User: The target is the twitching motility protein PilT from Verrucomicrobiales.

Target sequence: MAWVVDSCILLDIALADPQFGSASAQCVASRLADGVVACPVSQIEIVPQFGGQMAQVRHFLKQSGIQHHIDWIEADTEAAADGWAAYVKAKRAGQTLKRPIADIQIGGFALRFQDIITRNPDDFRPWFPGLVIIEP

Starting binder: DDDDDDESEEIQRRFLRSVLLLVHARFQLSGGSPSEFKRALEEQLSQFEDEGFDADIIDEFKDRMRELVDEYDEELRRR

Predicted complex (target, then binder):
Amino acid sequence: MAWVVDSCILLDIALADPQFGSASAQCVASRLADGVVACPVSQIEIVPQFGGQMAQVRHFLKQSGIQHHIDWIEADTEAAADGWAAYVKAKRAGQTLKRPIADIQIGGFALRFQDIITRNPDDFRPWFPGLVIIEP
Amino acid sequence: DDDDDDESEEIQRRFLRSVLLLVHARFQLSGGSPSEFKRALEEQLSQFEDEGFDADIIDEFKDRMRELVDEYDEELRRR
């Protein structure tokens, strides 16, 4: 089963981050044979690093071996909606002031694959407790 | 072509840095020889040359490749 990669991991690699780049690259490289996927939301989030041009984002993902043609489907909306409902409960209980709509969408997409690679497990675990999270 | 476009050149450098990083990570995991690592990096640079990346930028990264191979060789000796 393929692995979904969070936007922060893509940026670690794209920017050759001096602190996080090597670990993130190793985590992705070890999983390329199984498949690594960047969902549509993560592709959008990184576009500023490519001059606002999606063609360049797609070129980067292709050269990195990261799949980027996997469409958003109705099941992903349903999973993201469940995560959003969990967030609303947590907000009403005073547990957070952040508005995690991008992370909720990424996590909802990732549930179909059951796995996500991220440096920020707290952005996903509260809203998607069944998601397997890999930290580089 | 966009020879004077600083943003276009930075995007090419970004691609090259990220691909070198990923190939390096693959070899750190597998423990392949420095010679195999060098050949893998050369293949990546050749692919970018075929895609029309700026020759001066490619030459810059050939120097970076040699440094990276030396670094990998040292990493293997520390194991």

Expert: All structures and binding effects discussed here are computed, not measured.

User: The first candidate is E51A. In helix 2 of the binder, E51 hydrogen-bonds to target H59 and Q63. Is the mutation predicted to hurt binding?

Expert: Yes, it hurts predicted binding badly, and the starting design remains the current lead. The binder can no longer be placed reliably on the target. Alanine cannot make the carboxylate's hydrogen bonds, which suggests that they help hold helix 2 in place.

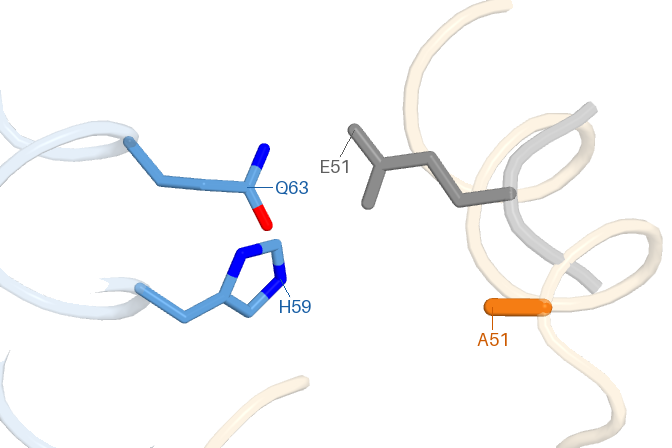
E51A beside target H59 and Q63, with the old side chain gray, the new one orange and target residues blue. The close-ups each come from a single predicted structure, whose polar contacts are dashed; the discussion ignores those that don't recur across predictions.

User: In binder helix 1, F15 rests against target F50, H59 and F60, and S18 against target I13. Do F15R and S18M together make a weaker binder in the predictions?

Expert: Yes, a far weaker one is predicted, so both are dropped. No dependable binding arrangement emerges. Burying a charge among aromatic rings may be costly, and methionine may be too long for its site, but the two effects cannot be separated.

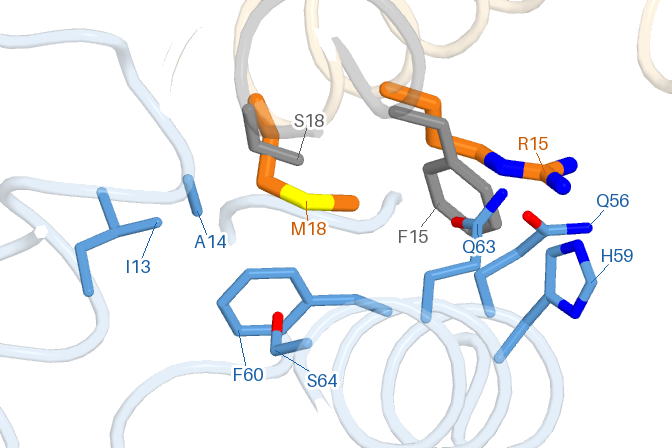
F15R and S18M with target residues including I13, A14, H59 and F60.

User: Binder L21, in helix 1, touches target I13, G21 and A25. Does L21Y reduce the computed affinity?

Expert: Yes, it reduces it sharply, and leucine stays. The modelled complex is too uncertain to give new contacts. Target G21 and A25 offer a shallow surface close to the backbone, which probably accommodates leucine more easily than a long, rigid ring.

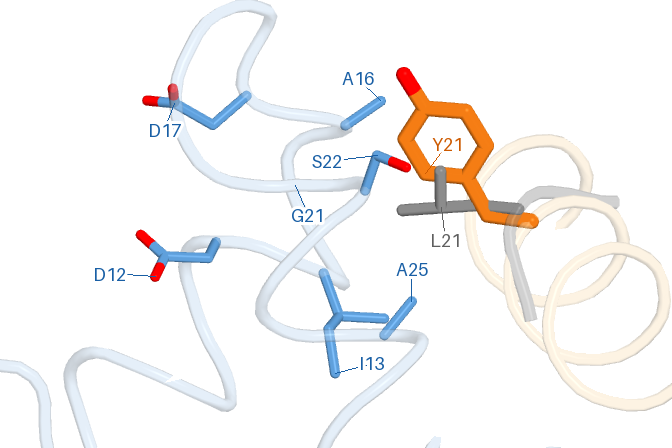
L21Y with target residues including I13, A16, G21 and A25.

User: Binder Q47, in helix 2, hydrogen-bonds to target Q63. Is Q47E tolerated without loss of predicted affinity?

Expert: Yes, predicted affinity is about unchanged, and the current lead stands. Glutamate only grazes target Q63, so the original hydrogen bond seems to contribute little.

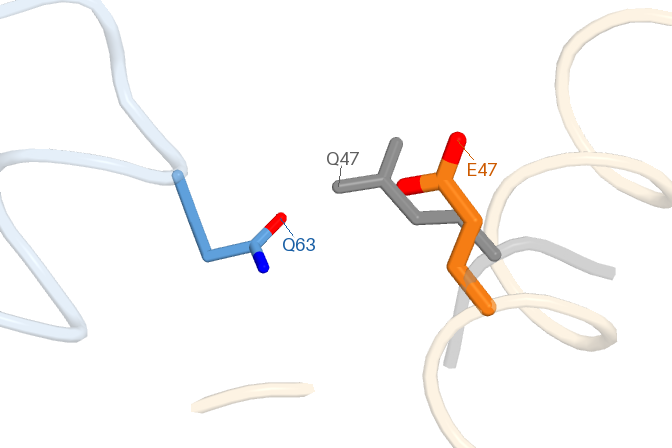
Q47E beside target Q63.

User: Binder I11, in helix 1, leans on target F50. How do the predictions tag I11L: better, worse or tie?

Expert: Tie, so isoleucine stays. Leucine still meets target F50 and also reaches Q56, while binder R14 loses contact with target A14. The two similarly sized aliphatic side chains appear to do much the same job.

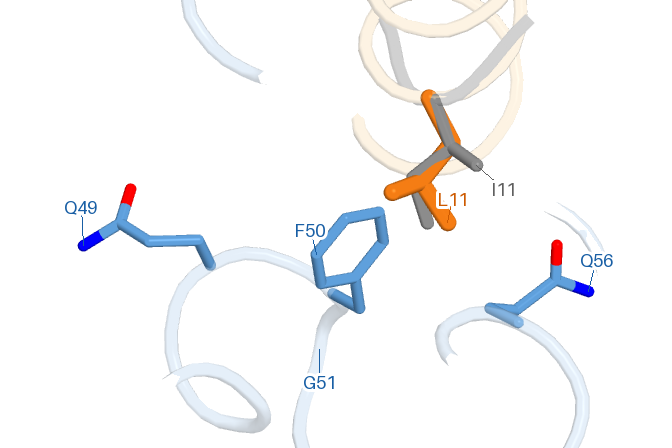
I11L with target Q49, F50, G51 and Q56.

User: F15I changes the helix 1 residue lying against target F50, H59 and F60. Does this candidate retain less predicted affinity than the current lead?

Expert: No, it is predicted to hold more, and it becomes the current lead. I15 touches target H59 and F60 but not F50. Around it, binder I11 gains contact with target Q56, binder R14 with target F50, and binder V19 with target Q63. A smaller side chain that is still hydrophobic may let the rest of the helix settle closer.

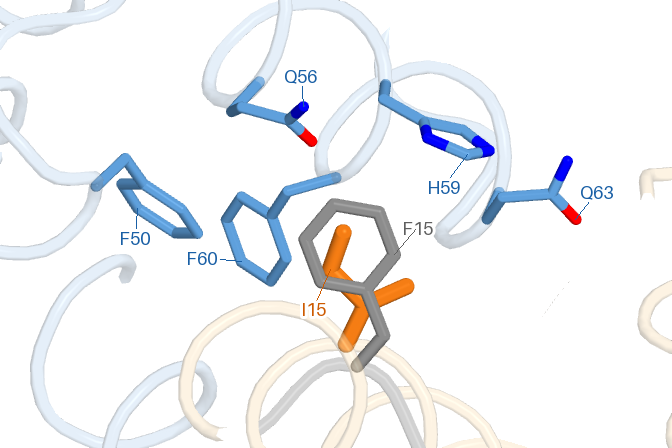
F15I with target F50, Q56, H59, F60 and Q63.

User: Binder I11 now touches target F50 and Q56. Is I11F expected to hurt binding?

Expert: Yes, predicted binding suffers, and the mutation is not kept. The ring lies against target Q56 and H59, leaving F50. Binder L21 gains target I13, but binder R14 loses target L15 and binder I15 loses target H59. The bulkier ring may disturb its neighbours without giving enough in return.

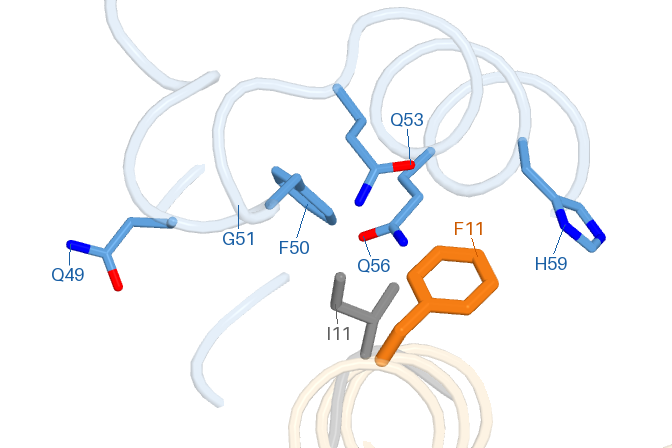
I11F with target residues including F50, Q56 and H59.

User: In the current lead, S18 of helix 1 hydrogen-bonds to the backbone of target I13 and A14, and sits against target I13 and F60. Does S18A make a weaker binder in the predictions?

Expert: No, a stronger one is predicted, and S18A joins F15I in the current lead. Alanine nestles among target I13, A14 and F60. Binder I15 trades target H59 for F50, binder R14 leaves target F50, and binder Q44 gains a hydrogen bond to target Q63. This small, nonpolar hollow probably suits a methyl group better than a hydroxyl, whose hydrogen bonds may not repay the cost of leaving water.

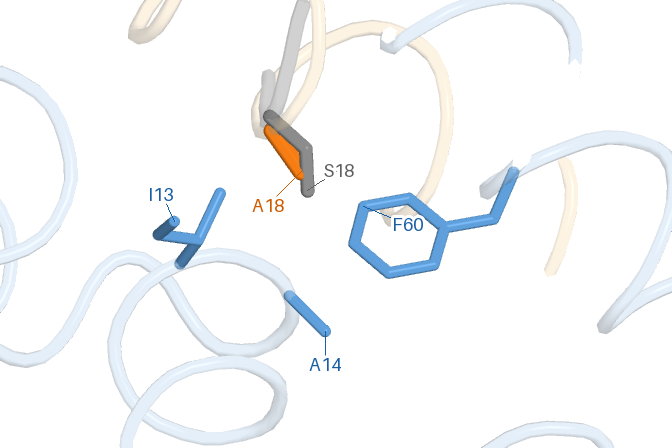
S18A with target I13, A14 and F60.

User: Binder D54 lies in a loop and has no lasting contact with the target. Does D54L reduce the computed affinity?

Expert: No, computed affinity stays about as it is, and the mutation is not adopted. Leucine also fails to engage the target, so the position is probably too far away for its chemistry to matter.

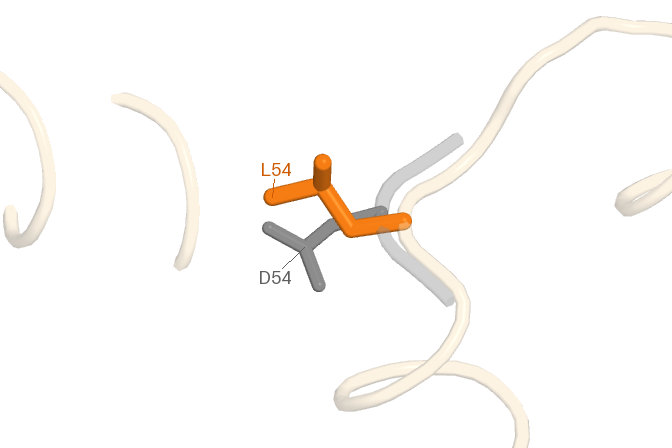
D54L, with no target residue near enough to be drawn.

User: Back in helix 1, binder I11 contacts target F50 and Q56. Is I11H tolerated without loss of predicted affinity?

Expert: Yes, with essentially the same predicted affinity, so the current lead keeps I11. Histidine leaves target F50, touches Q56 and H59, and hydrogen-bonds to H59. Binder R14 gains target F50 but loses L15 and a hydrogen bond to Q49, while binder I15 shifts from target F50 to H59 and Q63. The histidine's hydrogen bond, which phenylalanine cannot make, may offset the losses.

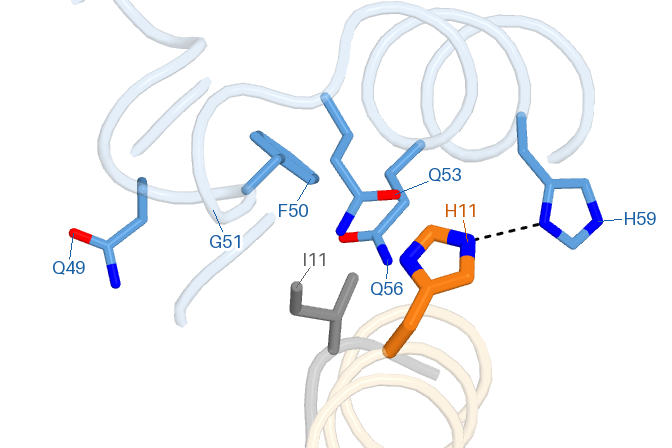
I11H with target residues including Q49, F50, Q56 and H59.

User: Binder L21 covers target G21 and A25, and binder Q44, in helix 2, hydrogen-bonds to target Q63. Is L21Q with Q44R predicted to be better, worse or a tie?

Expert: Worse, and neither is carried forward. Q21 keeps both contacts and adds a hydrogen bond to the backbone of target G21, while R44 bonds to both the side chain and backbone of target Q63. Binder I15 swaps target F50 for H59, and binder A18 loses target A14. The extra bonds may not make up for losing leucine's nonpolar surface, though either mutation could be responsible.

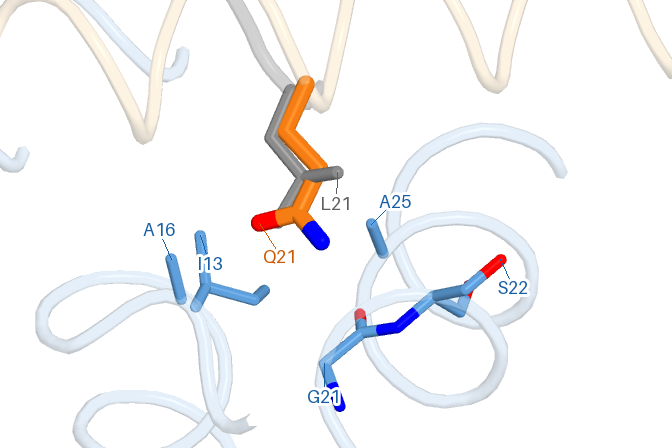
L21Q with target I13, A16, G21, S22 and A25.

User: Binder R26, in helix 1, only brushes target A29. Does R26N retain less predicted affinity than the current lead?

Expert: Yes, it is predicted to retain less, so arginine stays. Asparagine makes the same marginal contact with target A29, and the contacts do not explain the loss.

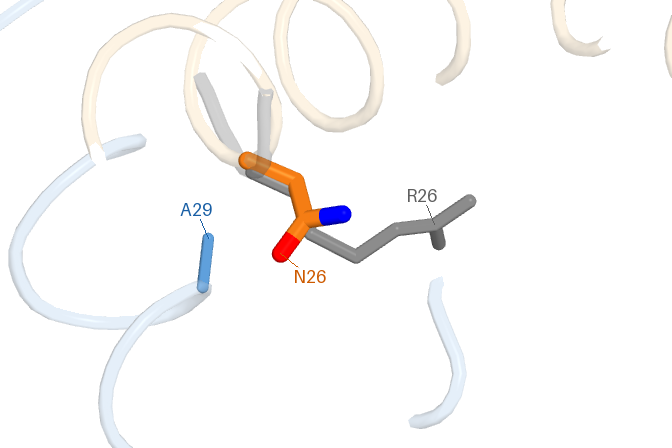
R26N beside target A29.

User: In the current lead, Q47 of helix 2 just skims target Q63. Is Q47L predicted to hurt binding?

Expert: No, predicted binding is essentially unchanged, and the current lead stands. Leucine scarcely reaches target Q63 either. With glutamine, glutamate and leucine all faring alike, this position looks peripheral.

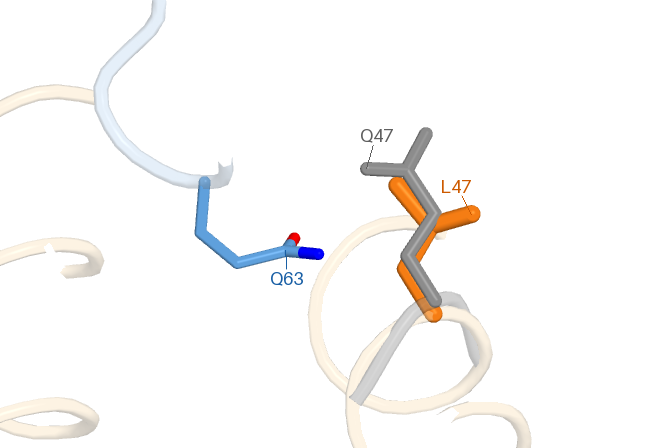
Q47L beside target Q63.

User: Binder V19, in helix 1, rests against target Q63, to which binder Q44 hydrogen-bonds. Are V19A and Q44K together expected to make a weaker binder?

Expert: No, expected binding is about the same, and the pair is not adopted. A19 has no persistent target contact, while K44 keeps a hydrogen bond to target Q63. Binder R14, I15 and L21 gain target F50, H59 and I13 respectively, and binder A18 loses target A14. Both mutations may be neutral, or their effects may cancel.

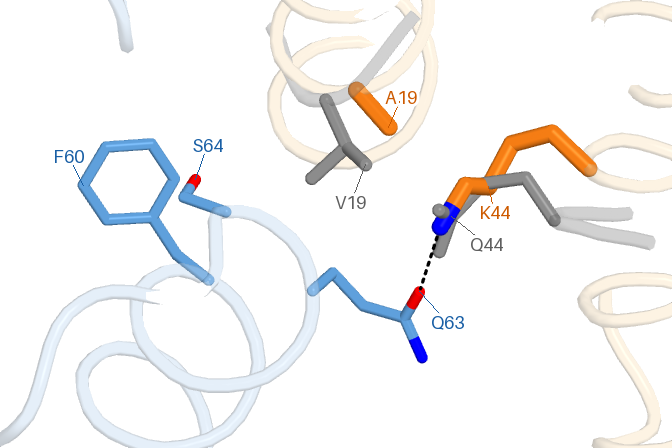
V19A and Q44K with target F60, Q63 and S64.

User: The current lead carries F15I and S18A, and its L21 lies over target G21 and A25. Does L21Y reduce the computed affinity in this setting?

Expert: Yes, computed affinity again falls steeply, and leucine stays. This time the tyrosine can be placed: it touches target A16, G21 and A25 and hydrogen-bonds to the backbone of S22. Those added contacts do not account for the loss, but the same result in two backgrounds suggests that the ring fits this surface poorly.

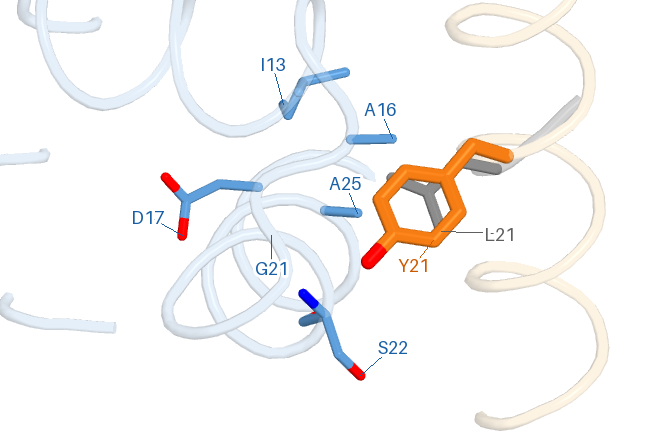
L21Y with target residues including A16, G21, S22 and A25.

User: In helix 1, binder V19 meets target Q63, and binder A25 faces target A25 and Q26. Are V19Y and A25Y together tolerated without loss of predicted affinity?

Expert: No, much of the predicted affinity is lost, and both are dropped. Y19 hardly reaches target Q63, while Y25 keeps alanine's contacts and hydrogen-bonds to target S22. Binder R26 gains target L32, but binder I15, A18 and L21 lose target F50, A14 and G21 respectively. The added bulk may lever helix 1 out of position, although neither tyrosine can be singled out.

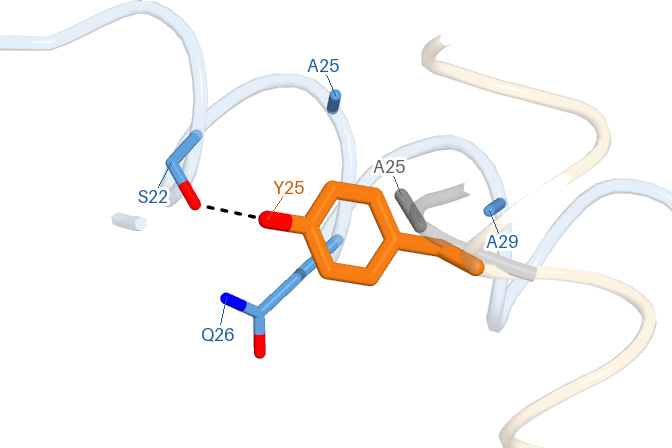
Binder A25Y with target S22, A25, Q26 and A29.

User: Binder R14, in helix 1, lies along target L15 and hydrogen-bonds to the backbone and side chain of target Q49. Which tag do the predictions give R14Y: better, worse or tie?

Expert: Worse, by a wide margin, so arginine stays. Tyrosine touches target L15 and F50 but makes neither bond to Q49. Binder I15 moves from target F50 to H59 and Q63, binder A18 loses target A14, and binder Q44 loses its bond to target Q63. Arginine probably suits this site because its flexible stem covers the leucine while its tip donates a hydrogen bond to the backbone.

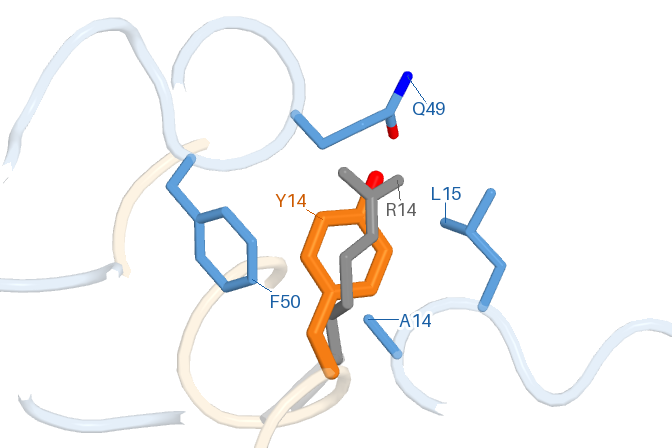
R14Y with target A14, L15, Q49 and F50.

User: In helix 2, binder Q44 hydrogen-bonds to target Q63, and binder F48 presses against that same residue. Does the candidate with Q44K and F48M retain less predicted affinity than the current lead?

Expert: No, it is predicted to hold more, and it becomes the current lead. K44 bonds to both the backbone and side chain of target Q63, and M48 keeps the contact there. Binder F53 shifts from target H59 to Q63, and binder R17 loses target A16. Flexible methionine may help these side chains close around target Q63. However, Q44K only ties when paired with V19A, and neither mutation appears alone, so the gain belongs to the pair.

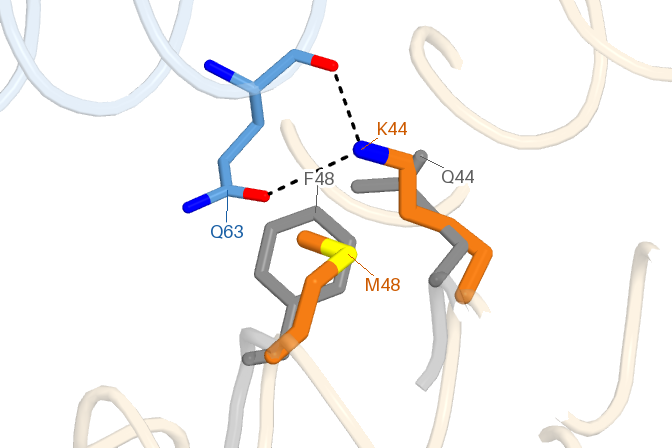
Q44K and F48M beside target Q63.

User: Which design is best overall?

Expert: The one carrying F15I, S18A, Q44K and F48M. It is predicted to bind far better than the starting design, and its interface is modelled with confidence.

Final binder: DDDDDDESEEIQRRILRAVLLLVHARFQLSGGSPSEFKRALEEKLSQMEDEGFDADIIDEFKDRMRELVDEYDEELRRR

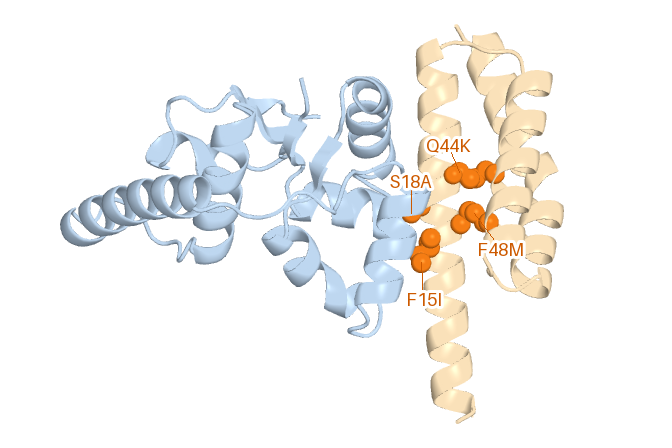
The whole final complex, with the target pale blue, the binder pale orange and the side chains that differ from the start as orange spheres.

User: What does this target want from a binder?

Expert: The predictions favor a helix 1 with compact, nonpolar side chains facing the target. Binder I15 meets target F50 and F60, binder A18 fits among target I13, A14 and F60, and binder L21 covers target G21 and A25. Binder position 11 accepts isoleucine, leucine or histidine. Binder L22, A25 and L29 extend the nonpolar face and binder Q28 hydrogen-bonds to target Q26, though no candidate tests these individually.

They also favor long polar side chains at particular anchor points. Binder R14 reaches the backbone of target Q49, and binder E51 hydrogen-bonds to target Q63 and, in the final design, forms a salt bridge with target K62. Binder V19, K44, M48 and F53 also surround target Q63, whereas binder positions 47 and 54 seem to matter little.

On the binder, the predictions argue against alanine at 51, tyrosine at 14 or 21, phenylalanine at 11 and asparagine at 26. They also disfavor the pairs F15R with S18M, L21Q with Q44R, and V19Y with A25Y. Overall, they favor a close fit along helix 1, with its polar anchors intact, over added bulk or extra hydrogen bonds on that nonpolar face.